Client: Which surface does my minibinder cover on the Mucorales transcription regulator Rua1 C-terminal domain-containing protein?

Target: MDAATRDTSAMPRRQNPRYDTDAYTPRWVRYTGQQKQGYCESCQPMGKWLQLKNSAYWYHKQFFHGISSVSGQPFSSPLEQRLNKESDLLEGLCHQCLQFVPICNTKRKNSVLWYRHAHKCHIYDKPKPKASQQSNQSNTMPQSTH

Starting binder: SPEDDARFERMLRRIARLLERYANASPGEADSVFDQTYQALDEAQDAMQAAGASARFYSRLLDAYDRLYEIQDRRERR

The two are predicted to dock like this:
Amino acid sequence: MDAATRDTSAMPRRQNPRYDTDAYTPRWVRYTGQQKQGYCESCQPMGKWLQLKNSAYWYHKQFFHGISSVSGQPFSSPLEQRLNKESDLLEGLCHQCLQFVPICNTKRKNSVLWYRHAHKCHIYDKPKPKASQQSNQSNTMPQSTH
Amino acid sequence: SPEDDARFERMLRRIARLLERYANASPGEADSVFDQTYQALDEAQDAMQAAGASARFYSRLLDAYDRLYEIQDRRERR
Repeated sequence: MDAATRDTSAMPRRQNPRYDTDAYTPRWVRYTGQQKQGYCESCQPMGKWLQLKNSAYWYHKQFFHGISSVSGQPFSSPLEQRLNKESDLLEGLCHQCLQFVPICNTKRKNSVLWYRHAHKCHIYDKPKPKASQQSNQSNTMPQSTH
Repeated sequence: SPEDDARFERMLRRIARLLERYANASPGEADSVFDQTYQALDEAQDAMQAAGASARFYSRLLDAYDRLYEIQDRRERR
């Protein structure tokens, strides 16, 4: 190895997503190995760097932002919501099991109870790759003919 | 039931201890303690939903989730 100093892993670098609509896996990472971090773009007002090793990033995406690890898209919303007045719990009607389950209480900003229920109860699929049609690859570029 | 309530109390007390361990964990221990705390929260939620726990247990579970994320956020800023 030459005497030249290596560029540091601390500089953010882009990763290819699993698929174009994937909001789950990080598009930006920094550091390597046990120190590797992913950038959560979903955080407001600014994104956050979170460790990838210890599931911190992955649990954050799934259960703080409600992103399915399978589809890379938000968990389905409840069909209906209702307030349980005795408990101050907000409950949501699940489309899959057809029961009202806890979402959060009125003081919370995070629907973590709903997200964990959705993760276990709902069925999510990976996006299908778009079919590549060879006939559309004729010598014609998209012509702005008009 | 009284038996279910006692079980939920034990689960919540274990979670409280895990949260304290996480708050005080060294950088080398933090990942493992976070995972253990997450698993304990997940198990408690499953047990509460299966048994139809009263709202006071869900409220404490929500507080524990909030605390876990608060500690994580504080550690990430250091």

Consultant: Its second and third helices cover hydrophobic target residues, including Y59, F63, F64, L89, P102 and L113, bordered by positive K48, R108, R116 and K120. All structures and outcomes here come from comparing computed models, not from measurement.

Client: What do F34Y, S59L, D63L and D73R do together?

Consultant: They rank far worse than the start, with no reliable placement. Binder D63 and D73 originally pair with target R108 and K48, so losing those acids may contribute.

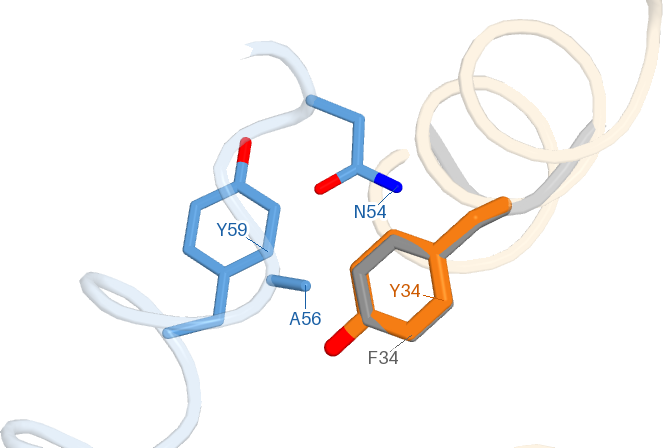
F34Y overlaid on the earlier pose near target N54, A56 and Y59, with the old side chain gray, the new orange and target residues blue. Each close-up shows one of several predicted models, with close polar atoms joined by dashes; a bond that most other predictions lack is treated as absent in the text.

Client: And F34H, Y38E, Y69L and D73F?

Consultant: This variant scores far below the start and cannot be placed with confidence. It replaces three rings contacting the target's Y59, F63 and F64 patch, plus the partner of target K48, so no single cause emerges.

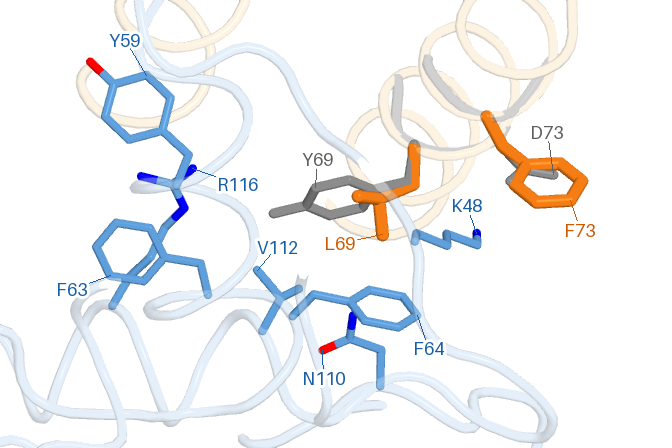
Y69L and D73F overlaid on the earlier pose near target K48, F63 and F64.

Client: What about Y58W alone?

Consultant: It is predicted to strengthen binding greatly and becomes the current lead. Tryptophan keeps tyrosine's contacts with target L89 and P102 and adds S87 and L113. The larger ring probably fills this mostly hydrophobic site better.

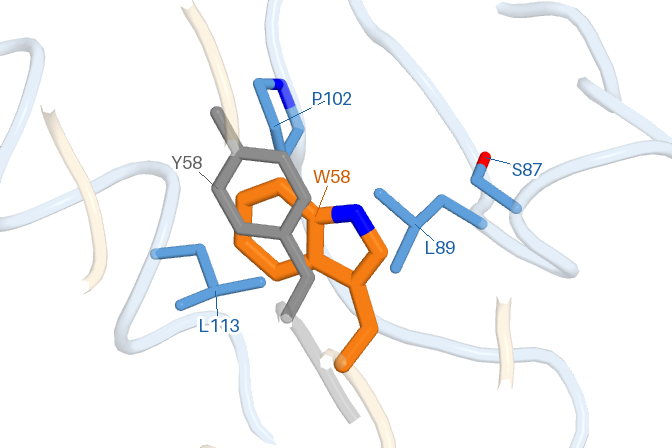
Y58W among target S87, L89, P102 and L113.

Client: Building on that, D35N?

Consultant: The ranking holds about level, so D35 stays. Both side chains hydrogen-bond to target S55, suggesting that this contact needs no charge.

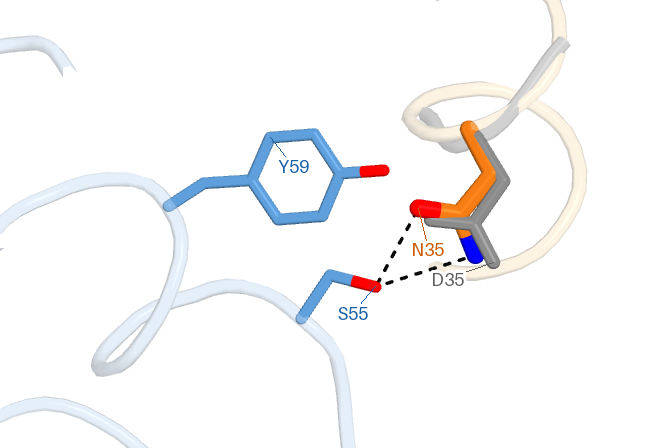
D35N beside target S55 and Y59.

Client: How do A53L, Y69R and E76L fare?

Consultant: They are strongly disfavored by the calculation. Binder L76 retains target L50 but loses glutamate's hydrogen bond to the Q51 backbone. Binder R69 still meets target F64, though a charged group may suit it less than a ring. Position 53 remains peripheral.

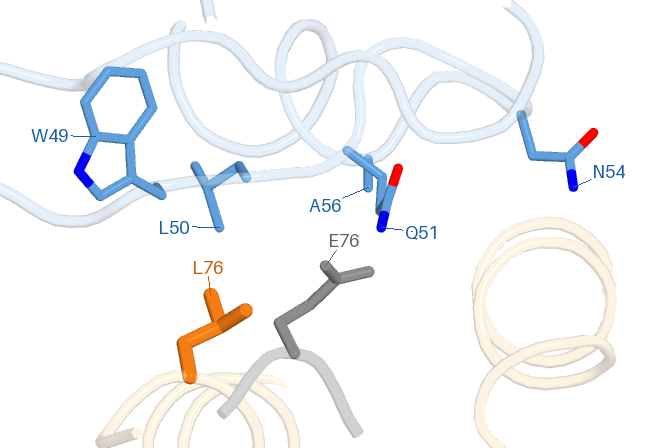
E76L near target L50 and Q51.

Client: And Q49E?

Consultant: That mutation is expected to hurt. Either residue lies against target P102, so contacts don't explain it. A charge may be costly beside that nonpolar ring.

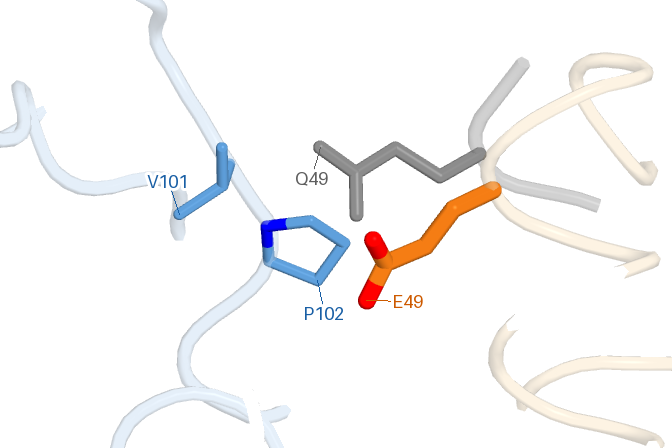
Q49E beside target V101 and P102.

Client: What happens with A55Y?

Consultant: It ranks far worse than the current lead. Tyrosine extends alanine's contact with target S87 to D88 and N105, while binder W58 loses S87. Despite touching more, the bulky ring may crowd this edge.

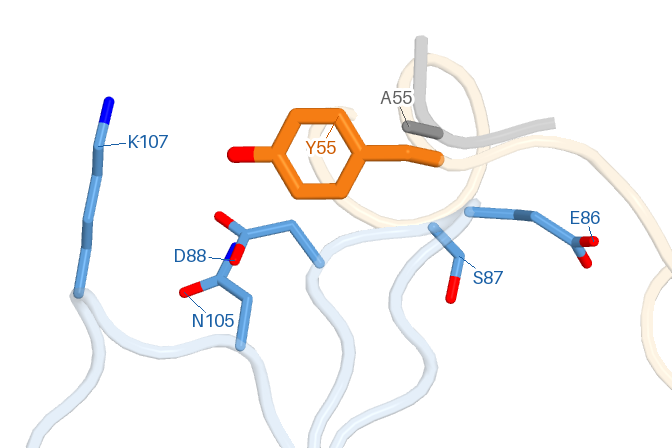
A55Y near target S87, D88 and N105.

Client: Y38F, Q49A and E76Y together?

Consultant: They score about even and are not kept. Binder F38 holds target Y59 and F63 but loses R116, and binder A49 still meets target P102. Binder Y76 trades target L50 and the Q51 hydrogen bond for N54 and A56, so gains and losses may cancel.

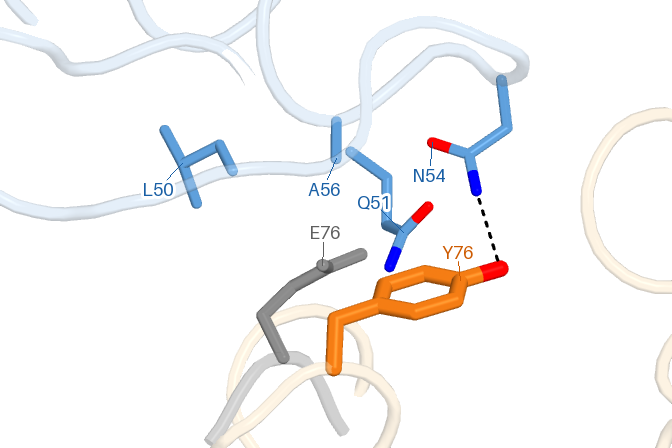
E76Y among target L50, Q51, N54 and A56.

Client: What if Y38F comes with Q45R and D73L?

Consultant: Binding is predicted to weaken sharply, and the binder shifts. Its R45 loses glutamine's hydrogen bond to the target L113 backbone and brings positive charge near target K120. D73L removes the salt bridge to target K48. Since Y38F is tolerated in the previous combination, those two are likelier causes.

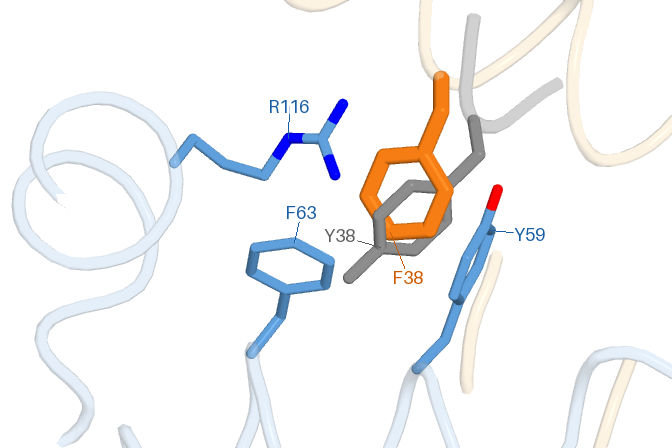
Y38F beside target Y59, F63 and R116.

Client: How about Y38M, D42L, D66E and Y69F?

Consultant: The calculation has no real preference, so the current lead stands. Binder M38 keeps only target Y59, while binder L42 and F69 pick up target F63, perhaps offsetting the salt bridges lost to R116 and K120. D66E preserves the pairing with target R108.

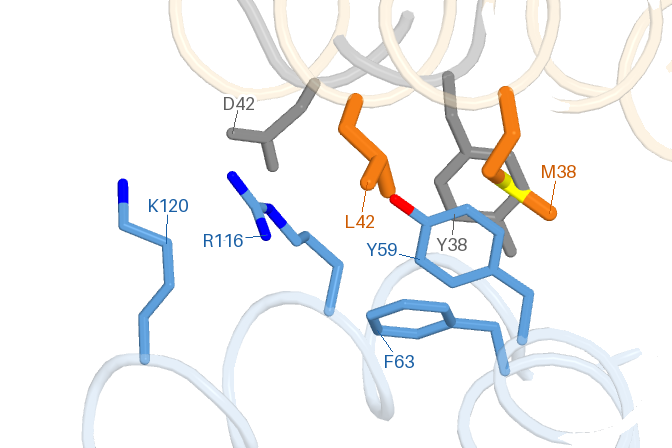
Y38M and D42L near target Y59, F63, R116 and K120.

Client: And Y38I, L61I and Y65V?

Consultant: These are expected to hurt considerably. Binder I38 loses target F63, I61 gives up a marginal contact with target L113, and V65 still reaches target V112. All three are beta-branched, which might destabilize the helices.

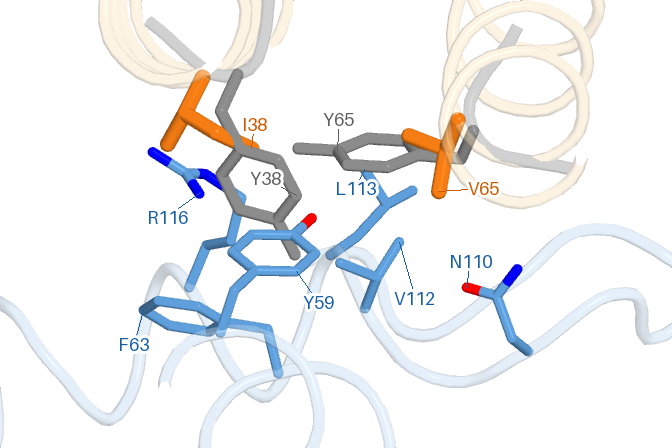
Y38I and Y65V near target Y59, F63, V112 and R116.

Client: What do D31G, S59H and D66Q give?

Consultant: This variant scores above the current lead and replaces it. Where serine only grazes the target, H59 hydrogen-bonds to target N105 and the S87 backbone and rests against D88. That plausibly outweighs losing the hydrogen bond to target N54 and the salt bridge to R108, though no mutation is isolated.

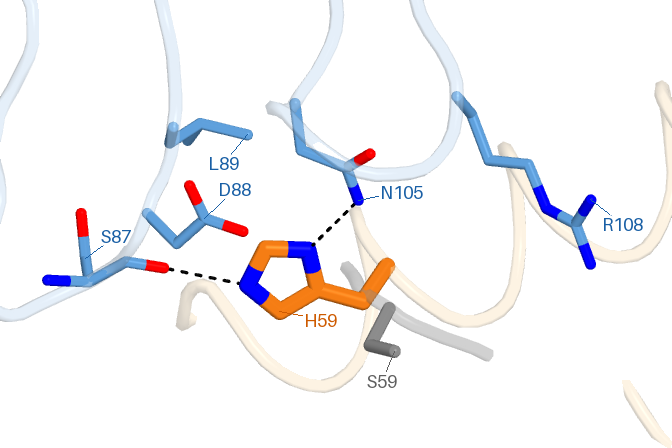
S59H among target S87, D88 and N105.

Client: From there, F34W, D35F and Y69V?

Consultant: They score far below the current lead. Binder W34 and F35 both reach target Y59, but aspartate's hydrogen bonding to target S55 disappears. Binder V69 still touches target F64, probably offering less surface than a ring.

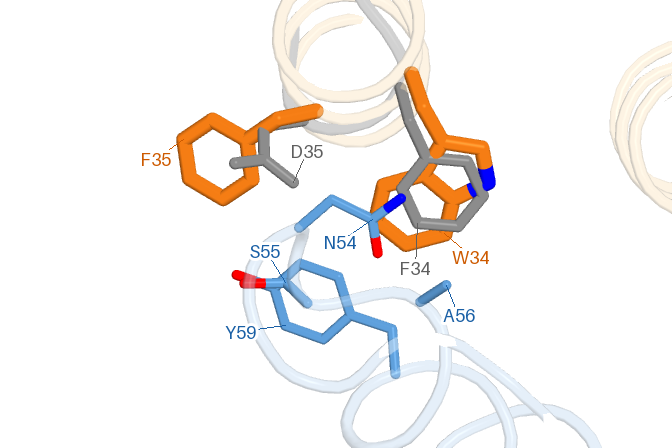
F34W and D35F near target S55, A56 and Y59.

Client: D35H by itself?

Consultant: Predicted binding is essentially unchanged, and the variant is set aside. Hydrogen bonding moves from target S55 to Y59, apparently an even trade.

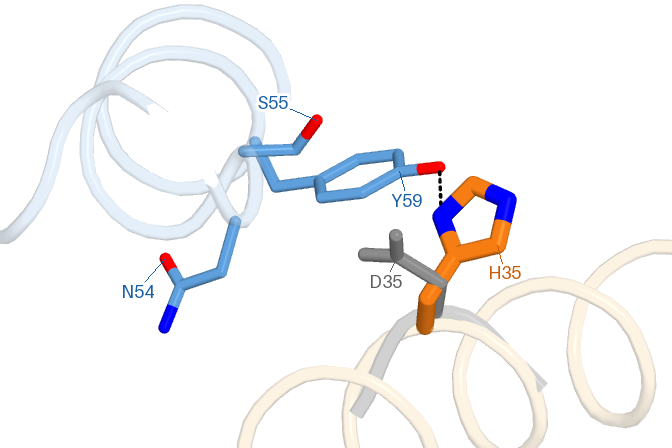
D35H beside target S55 and Y59.

Client: And D35H with D42L, S54P and Y69W?

Consultant: The calculation favors this set, making it the current lead. Binder W69 reaches beyond target F64 to N110 and V112. Binder L42 exchanges salt bridges for contact with target Y59 and F63, while binder D46 picks up target R116. Binder H35 again bonds to target Y59, and P54 makes no lasting contact. With D35H neutral alone, broader hydrophobic coverage is a reasonable explanation.

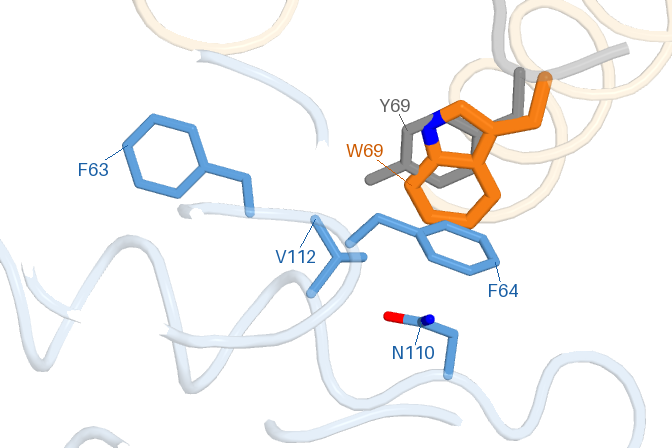
Y69W among target F63, F64, N110 and V112.

Client: What does E70L do?

Consultant: It ranks about the same and is not adopted. Glutamate only brushes target R108 and leucine has no consistent partner, so the position seems peripheral.

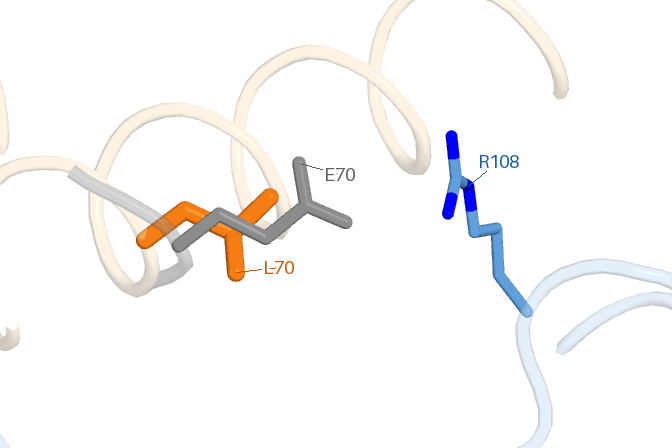
E70L near target R108.

Client: Which design is best overall?

Consultant: The one carrying D31G, D35H, D42L, S54P, Y58W, S59H, D66Q and Y69W. It ranks far better than the start, with a confidently predicted interface.

Final binder: SPEDDARFERMLRRIARLLERYANASPGEAGSVFHQTYQALLEAQDAMQAAGAPARFWHRLLDAYQRLWEIQDRRERR

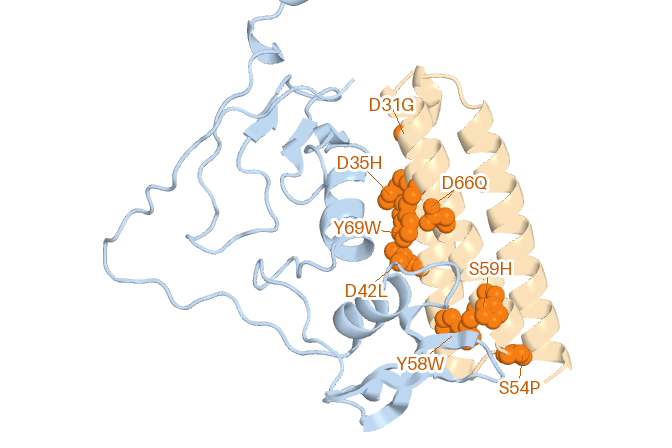
The final complex, with the target pale blue, the binder pale orange and side chains differing from the start as orange spheres.

Client: So what does this target want from a binder?

Consultant: Most clearly, the predictions favor tryptophan at binder position 58, against target L89, P102 and L113. In combinations, they also favor a hydrogen-bonding histidine at 59, leucine at 42 against target Y59 and F63, and a large aromatic at 69 over target F64.

Around that core, the favored designs keep binder Y38 and Y65 on the hydrophobic surface, Q45 bonded to the target backbone, and acids at 46, 63 and 73 facing target K120, R108 and K48. Binder position 35 accepts several hydrogen-bonding side chains.

The predictions argue against a bulky ring at 55 and an acid at 49. Less certainly, because the evidence comes from grouped mutations, they disfavor arginine at 45, removing the acid at 73, nonaromatic residues at 69, and beta-branched replacements at 38, 61 and 65.